Scientist: The target is a thiol:disulfide interchange protein from Gammaproteobacteria: MRLPLLTGLFALLLTTLAAQAEPWVELAQPQPTRDPAKVEVIEFFWYGCPHCYDAEPHVAAWRKKQPAAVEFIRVPAIFNQRWAVLGRAYYAMQQLKLGEDVHKALFEAIHRDRKNLNDEASLTEFFAGQGVPREKFREAFNSFDVDGKLGRANQMTRAYGLEGVPTFIVNGKYRIDGTSAGSEAGMFTALDQLVAKELKAAK

The starting nanobody, numbered sequentially along its chain, is: QVQLVESGGGLVQSGDSLRLSCTASGRIDDNYVMGWYRQAPGKRRELVADIPGADNPWYADSVKGRFTISRDNTKDTVYLQMNSLKPEDTAVYYCNAASLSRRVEYWGKGTQVTVSS

The predicted pose of the binder on its target:
Amino acid sequence: MRLPLLTGLFALLLTTLAAQAEPWVELAQPQPTRDPAKVEVIEFFWYGCPHCYDAEPHVAAWRKKQPAAVEFIRVPAIFNQRWAVLGRAYYAMQQLKLGEDVHKALFEAIHRDRKNLNDEASLTEFFAGQGVPREKFREAFNSFDVDGKLGRANQMTRAYGLEGVPTFIVNGKYRIDGTSAGSEAGMFTALDQLVAKELKAAK
Amino acid sequence: QVQLVESGGGLVQSGDSLRLSCTASGRIDDNYVMGWYRQAPGKRRELVADIPGADNPWYADSVKGRFTISRDNTKDTVYLQMNSLKPEDTAVYYCNAASLSRRVEYWGKGTQVTVSS
């Protein structure tokens, strides 16, 4: 091969490697947060997603390191009818005041134990195994409060321009996903950077 | 780019069974939710069944107990077993692959299923 051809290929590779995109997307339409005195971090997730399941221990570790000025919120992403069923289960859990251990158990039932948790009946039996009376779960699952929260989750899925899960939203202004951050580790690095930036700006 | 090709559609009588297949031209892994949609004349396309990489299949109420979705990632193929077919099941059936990590969907061209009484 001649030297000019190798020099051209090397220059092309250098130009492609020089591009450094931010590991997040700034939203064109910033969204309001629940408490303007805090930095709001939303995790959008779906119980059926293997990436969300794999992220769960890292989310737990990240949350433990955050100051009181950071508010962490989970929102089930609603891309279609199937996602809505598990999103409804999440809000039923919240209404019933079930904690992190049941949240983890639901992920494990789907991904580790390979259970088909795809409708009210199967979810009623899962939560009965978690100590929730069947009628109490059915009442929560079909409640007006859960309907309203599910509708808002559907609206938020569109408003933040979600492309997949897990996705983090920082202070209604920035979106972090696997595409923007390149990896799960990159997502948490980006999350730490944005939270620090927003905490400083909150003064 | 993934191309999806459906097969197994046809004309059958009420109460019959039919098996649809959808083969992908590229690798289908657990990052894709594989699904079947259908569209009857004059109606909107509706989700019939889907199956994520976690093997947690979902069914619309209208087909639950009659239809079974399955996938074989080694063959890059998803199936829809349709039992106890009704005239209301008459539609074009579309295969879908939706990425969990990106806003990317692939659609087949569809296969006609016609159920006569």

None of these binders has been made or tested; all structures and binding effects are predictions.

Round one pairs p.Asp50Thr with p.Asn56His in the binder's CDR2. The starting design has no reliable pose, so their original contacts are unknown. Can the pair be regarded as beneficial for engaging the target?

Colleague: No, it is predicted to be detrimental. The variant cannot be placed reliably either, so contacts offer no explanation. The starting design remains the baseline.

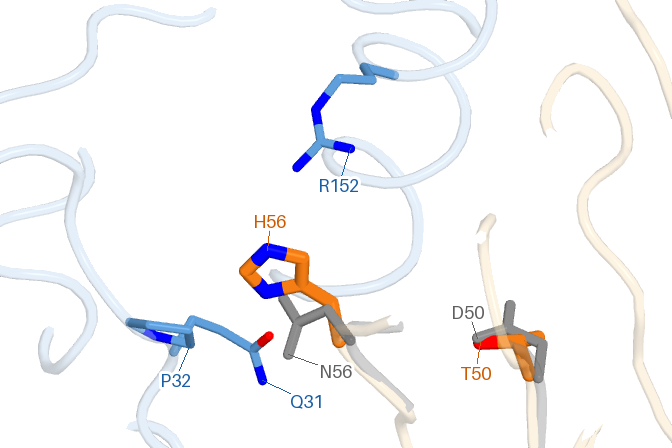
Binder p.Asp50Thr and p.Asn56His near target Gln31, Pro32 and Arg152, with the old binder laid onto the new pose, old side chains gray, new ones orange and target residues blue. Here and below, any dashes link polar atoms that lie close in one sampled model; the text goes by what most predictions agree on, which may be fewer bonds.

Scientist: Could p.Arg103Met in CDR3, where the arginine has no known partner, weaken the interaction?

Colleague: Yes, it is expected to weaken it. It removes a positive charge, but the pose is too uncertain to say why that matters. The baseline stays.

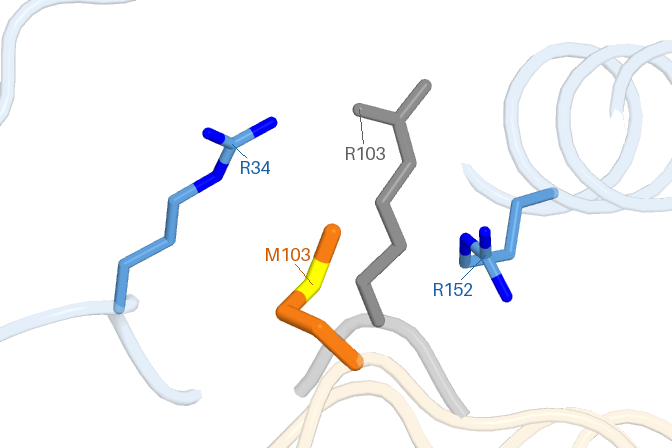
Binder p.Arg103Met near target Arg34 and Arg152, with the old binder laid onto the new pose.

Scientist: Next come p.Asp30Val in CDR1 and p.Ala54Glu in CDR2, again without known contacts. Can I order them without worrying about losing binding?

Colleague: No, predicted binding drops. There is still no trustworthy pose to interpret, and neither replacement is kept.

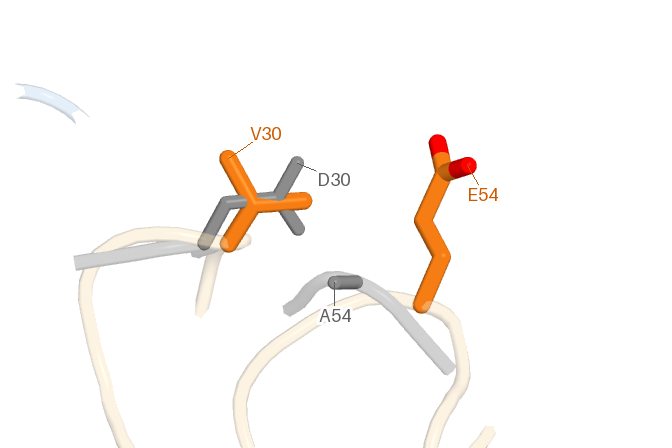
Binder p.Asp30Val and p.Ala54Glu, with the old binder laid onto the new pose and no target residue close enough to draw.

Scientist: What's the binding verdict on p.Pro52Thr in CDR2, where the proline's contacts are also unknown?

Colleague: Favorable: much stronger predicted binding, and this becomes the baseline. The binder now has a credible pose, with its Thr52 against target Trp46. Threonine offers a methyl group to that aromatic ring, and removing proline's backbone constraint may also let the loop adopt a better shape.

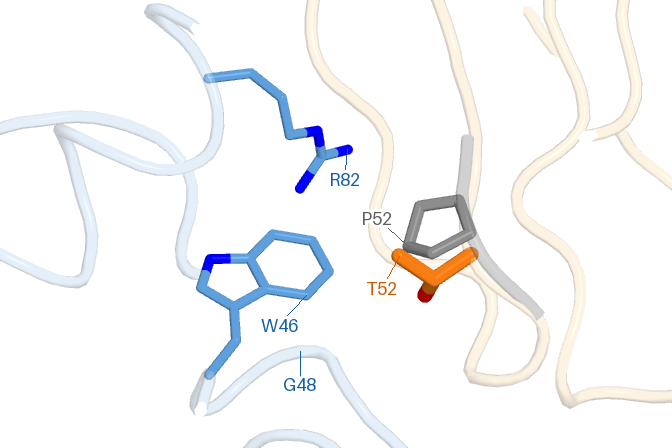
Binder p.Pro52Thr with target Trp46, Gly48 and Arg82.

Scientist: In that pose, binder Asp50 lies against target Arg82 and forms a salt bridge with it. Is p.Asp50Tyr an improvement or a regression over the baseline?

Colleague: A large predicted regression, so Asp50 stays. The pose becomes uncertain again. Tyrosine has no negative charge to pair with the arginine, which plausibly costs the binder an anchor.

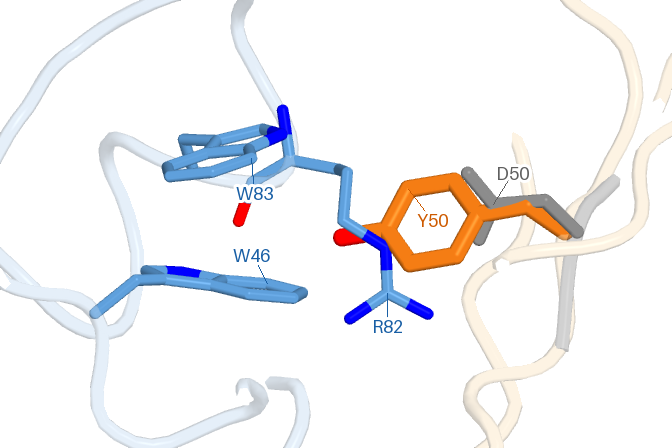
Binder p.Asp50Tyr, laid onto the earlier pose, with target Trp46, Arg82 and Trp83.

Scientist: Now p.Asp50Gly replaces that same bridging aspartate, while p.Gly53Arg replaces a CDR2 glycine that grazes target Arg114. How do they alter the interaction?

Colleague: The modelled interaction is greatly diminished, and both are discarded. No dependable pose remains. Losing the salt bridge may be enough, though a new arginine near target Arg114 could add repulsion. This round cannot separate the two.

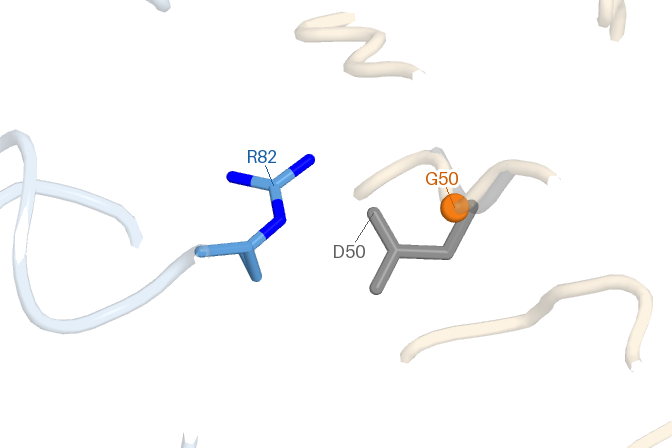
Binder p.Asp50Gly, laid onto the earlier pose, with target Arg82.

Scientist: In CDR1, Asn31 rests on target His51 and hydrogen-bonds to it. Can p.Asn31Asp be regarded as beneficial?

Colleague: Yes, it is predicted to be beneficial, and it joins the baseline. Asp31 keeps both interactions, while binder Ala54 loses contact with target His111. The contacts alone don't explain the gain, but a carboxylate may be a better partner for histidine than the similarly shaped neutral amide.

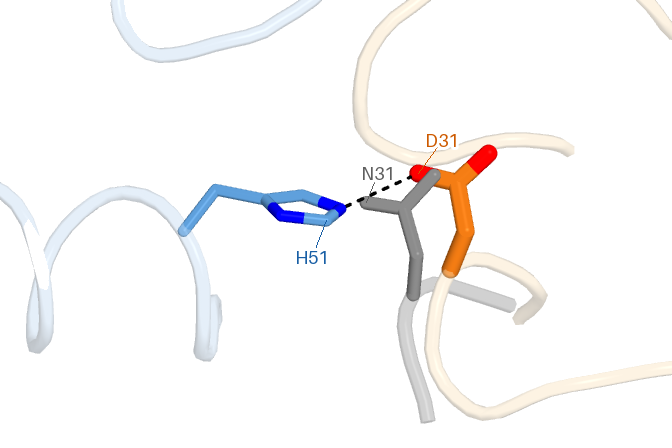
Binder p.Asn31Asp with target His51.

Scientist: In CDR2, Pro57 sits against target Asn116, and its backbone hydrogen-bonds to target Asn118. Could p.Pro57Asn, together with p.Asp50Ala at the salt bridge, weaken the interaction?

Colleague: Yes, the prediction is weaker binding, so neither is kept. Binder Asn57 bonds to both target asparagines through backbone and side chain, and Ala50 still touches target Arg82, but without the bridge. Other CDR2 contacts come and go, and binder Lys64 loses its salt bridge to target Asp119. The added hydrogen bonds apparently fail to offset the losses.

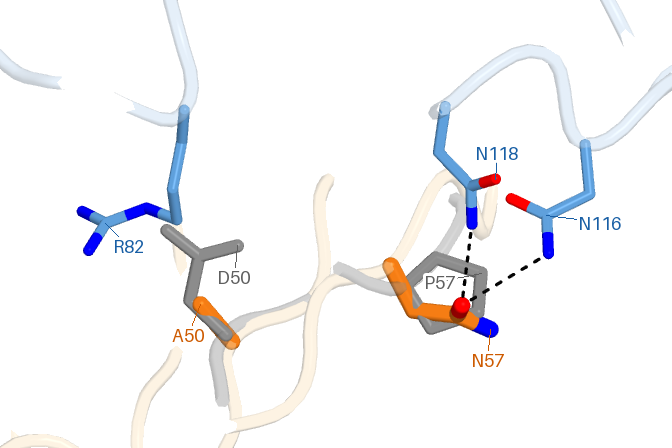
Binder p.Pro57Asn and p.Asp50Ala with target Arg82, Asn116 and Asn118.

Scientist: In CDR3, Leu100 nestles against target Trp46, Cys49 and Trp83 and pairs backbone to backbone with target Val165. Binder Arg103 lies along target Glu163, also pairing backbones. Can I order p.Leu100Phe with p.Arg103Asn without risking binding?

Colleague: No, binding is expected to drop sharply, and the baseline stands. The variant has no convincing pose. A rigid ring might fit poorly among the tryptophans, or the shorter asparagine might lose arginine's packing. Either could disturb the backbone pairing.

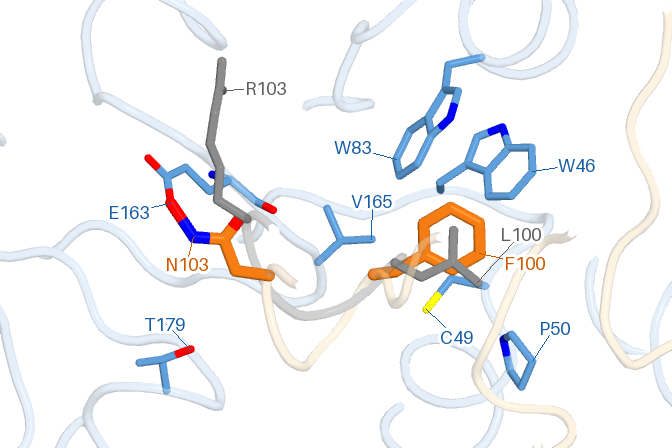
Binder p.Leu100Phe and p.Arg103Asn with target residues including Trp46, Cys49, Trp83, Glu163 and Val165.

Scientist: Asp30 in CDR1 only brushes target Pro50, whereas Trp58 in CDR2 lies across target Gln81 and Arg82. What's the verdict on p.Asp30Leu with p.Trp58Thr?

Colleague: Unfavorable: much weaker predicted binding, so both are dropped. Leu30 remains peripheral, and Thr58 hardly reaches target Arg82. Binder Asp50 stops packing on that arginine and binder Lys64 loses its bridge, although binder Arg103 gains one to target Glu163. Losing tryptophan's broad face seems the likelier cause, but it is not tested alone.

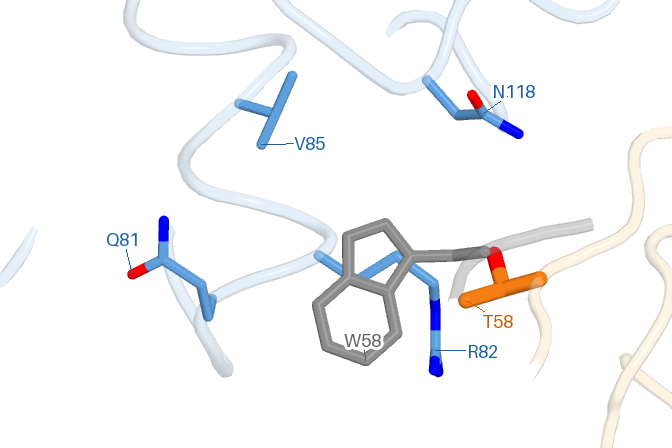
Binder p.Trp58Thr with target Gln81, Arg82, Val85 and Asn118.

Scientist: Take p.Asp31Phe, at the hydrogen bond to target His51, with p.Arg103Met, at the contact with target Glu163. Is that an improvement or a regression?

Colleague: A large regression in computed binding, leaving the baseline unchanged. The binder can no longer be placed with confidence. Phenylalanine cannot reproduce aspartate's hydrogen bond, and Met103 is unfavorable alone in the starting design, so both may contribute.

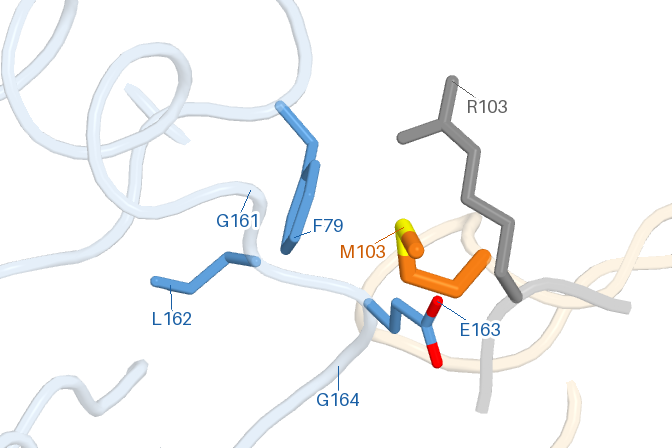
Binder p.Arg103Met, laid onto the earlier pose, with target Phe79, Gly161, Leu162, Glu163 and Gly164.

Scientist: Val33 in CDR1 has no consistent target contact, and binder Pro57 still meets target Asn116 and Asn118. State how p.Val33Ile with p.Pro57Tyr alters the interaction.

Colleague: The predicted interaction is enhanced, and both enter the baseline. Ile33, larger by a carbon, reaches target Trp46. Tyr57 keeps proline's contacts and adds a backbone hydrogen bond to target Asn116, plausibly through the amide hydrogen proline lacks. Binder Asn56 also gains a hydrogen bond to target Arg82. Either replacement could be responsible.

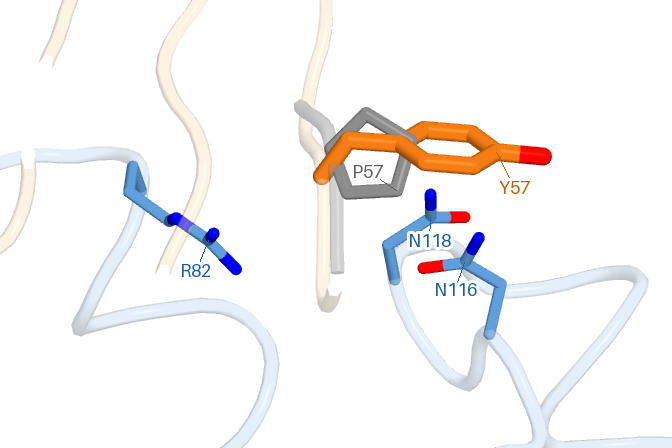
Binder p.Pro57Tyr with target Arg82, Asn116 and Asn118.

Scientist: Binder Thr52 leans on target Trp46. Could p.Thr52Asn weaken the interaction?

Colleague: Yes, it is predicted to weaken it greatly, so Thr52 stays. Asn52 trades that packing for a hydrogen bond to the backbone of target Gly48, and its neighbors gain bonds to target Arg114 and Asn116. Since both asparagine and proline fare much worse, threonine's fit against the ring probably matters beyond simply freeing the backbone.

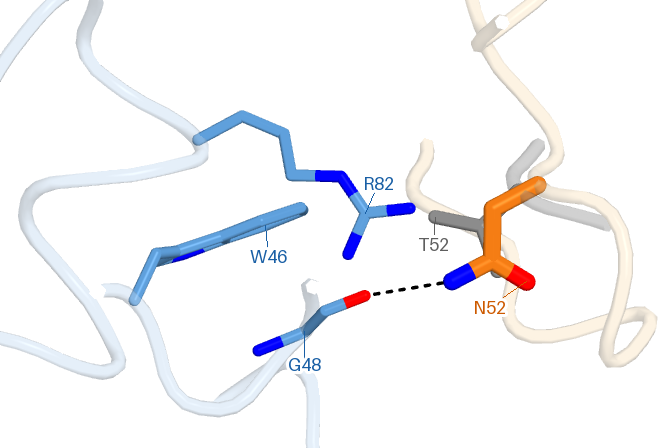
Binder p.Thr52Asn with target Trp46, Gly48 and Arg82.

Scientist: Binder Tyr57 packs against target Asn116, with backbone bonds to it and Asn118, while binder Leu100 meets target Trp46, Cys49, Trp83 and Val165. What's the verdict on p.Tyr57Gln with p.Leu100Met?

Colleague: Favorable: stronger modelled binding, making this the baseline. Gln57 gives up the packing but holds the backbone bonds. Met100 retains leucine's contacts and also reaches target Pro50. Binder Ser101 now touches target His51, and binder Asn56 bonds to the backbone of target Leu117. Flexible methionine may follow this hydrophobic surface better, though its contribution is not isolated.

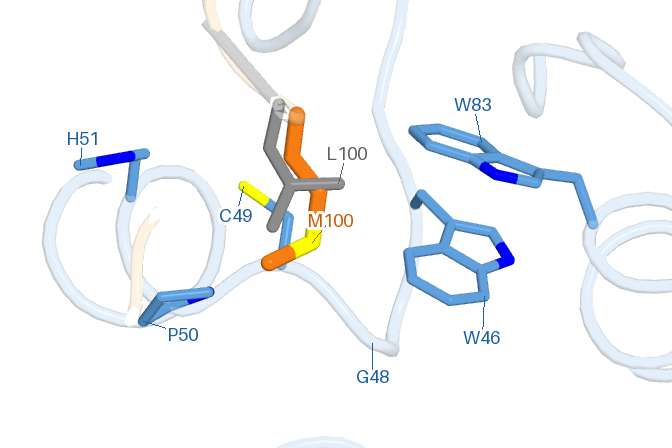
Binder p.Leu100Met with target Trp46, Gly48, Cys49, Pro50, His51 and Trp83.

Scientist: Arg102 in CDR3 only skims target Glu163, Gly164 and Thr179. Can I order p.Arg102Leu without worrying about binding?

Colleague: Yes, predicted binding holds about steady. Leu102 settles against target Thr179, but that contact seems to add little, and the baseline keeps arginine.

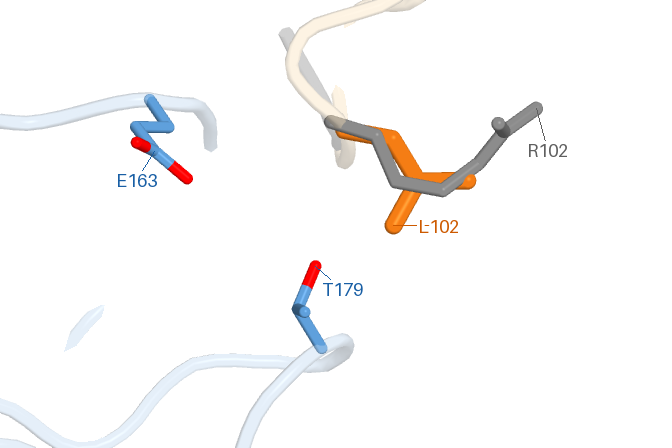
Binder p.Arg102Leu with target Glu163 and Thr179.

Scientist: The backbone of binder Gly53 now hydrogen-bonds to target Arg114. Can p.Gly53Phe be regarded as beneficial?

Colleague: No, it is computed to be inconsequential and is not adopted. Phe53 loses the bond and only grazes that arginine. Binder Asp30 gains packing on target Pro50, while binder Ser101 leaves target His51. These changes may be minor or may cancel.

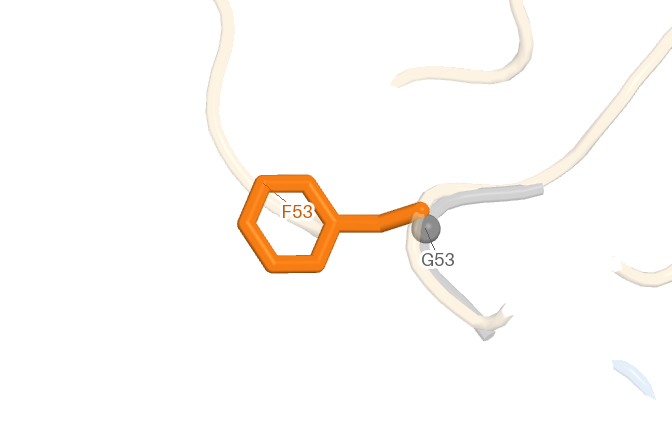
Binder p.Gly53Phe, with no target residue close enough to draw.

Scientist: Asp55 in CDR2 forms a salt bridge with target Arg114, and binder Arg102 still makes only glancing contacts. Is p.Asp55Ser with p.Arg102Ser an improvement or a regression?

Colleague: Neither; it is predicted to perform on par, and the baseline stays. Ser55 loses the bridge and just brushes target Asn116, while Ser102 skims the same residues as arginine. This salt bridge looks dispensable, unless the other replacement masks its loss.

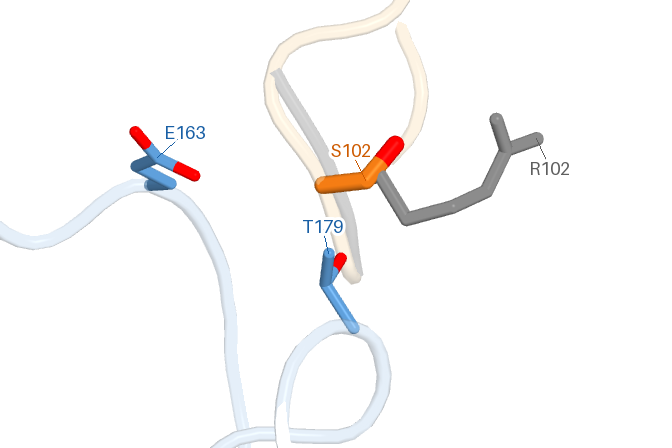
Binder p.Arg102Ser with target Glu163 and Thr179.

Scientist: Binder Asp50 remains packed and charge-paired with target Arg82. State how p.Asp50Trp alters the interaction.

Colleague: The predicted interaction is greatly diminished, so aspartate stays. Trp50 contacts target Trp46 and Arg82 but cannot form the bridge. Binder Asn56 loses its hydrogen bonds to that arginine, and binder Trp58 leaves target Gln81. Bulk may displace these neighbors, but every variant here, small or large, lacks the charge and fares worse, which suggests the charge matters.

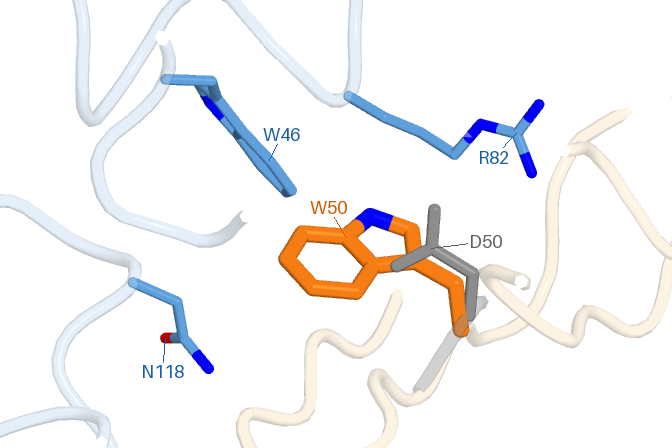
Binder p.Asp50Trp with target Trp46, Arg82 and Asn118.

Scientist: Which design comes out best overall?

Colleague: The one carrying p.Asn31Asp, p.Val33Ile, p.Pro52Thr, p.Pro57Gln and p.Leu100Met. It has a confidently modelled interface and is predicted to bind far better than the start: QVQLVESGGGLVQSGDSLRLSCTASGRIDDDYIMGWYRQAPGKRRELVADITGADNQWYADSVKGRFTISRDNTKDTVYLQMNSLKPEDTAVYYCNAASMSRRVEYWGKGTQVTVSS

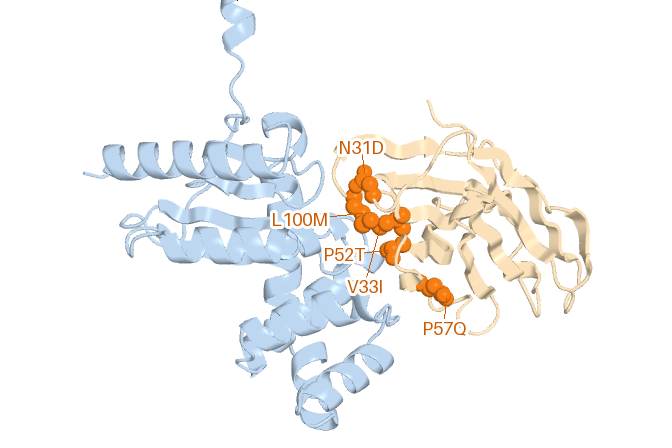
The whole final complex, with the target pale blue, the binder pale orange and side chains that differ from the start as orange spheres.

Scientist: So what does this target want from a binder?

Colleague: The predictions favor close nonpolar packing around target Trp46. The clearest case is compact threonine at binder position 52. Isoleucine at 33 and flexible methionine at 100 also cover target Trp83, though each arrives with another replacement.

They also favor binder Asp31 facing target His51, and binder Asp50 pairing with target Arg82, which is further enclosed by binder Asn56, Trp58 and framework Leu47. Backbone hydrogen bonds tie binder position 57 to target Asn116 and Asn118, position 100 to target Val165, and Arg103 to target Glu163. Binder positions 53, 55 and 102 appear more tolerant.

The predictions argue against removing the charge at binder position 50 or putting proline or asparagine at 52. Less conclusively, they disfavor shrinking binder Trp58, replacing Arg103, or placing phenylalanine at 31 or 100. Extra hydrogen bonds look like a poor trade when they cost the packing on target Trp46 or the salt bridge to target Arg82.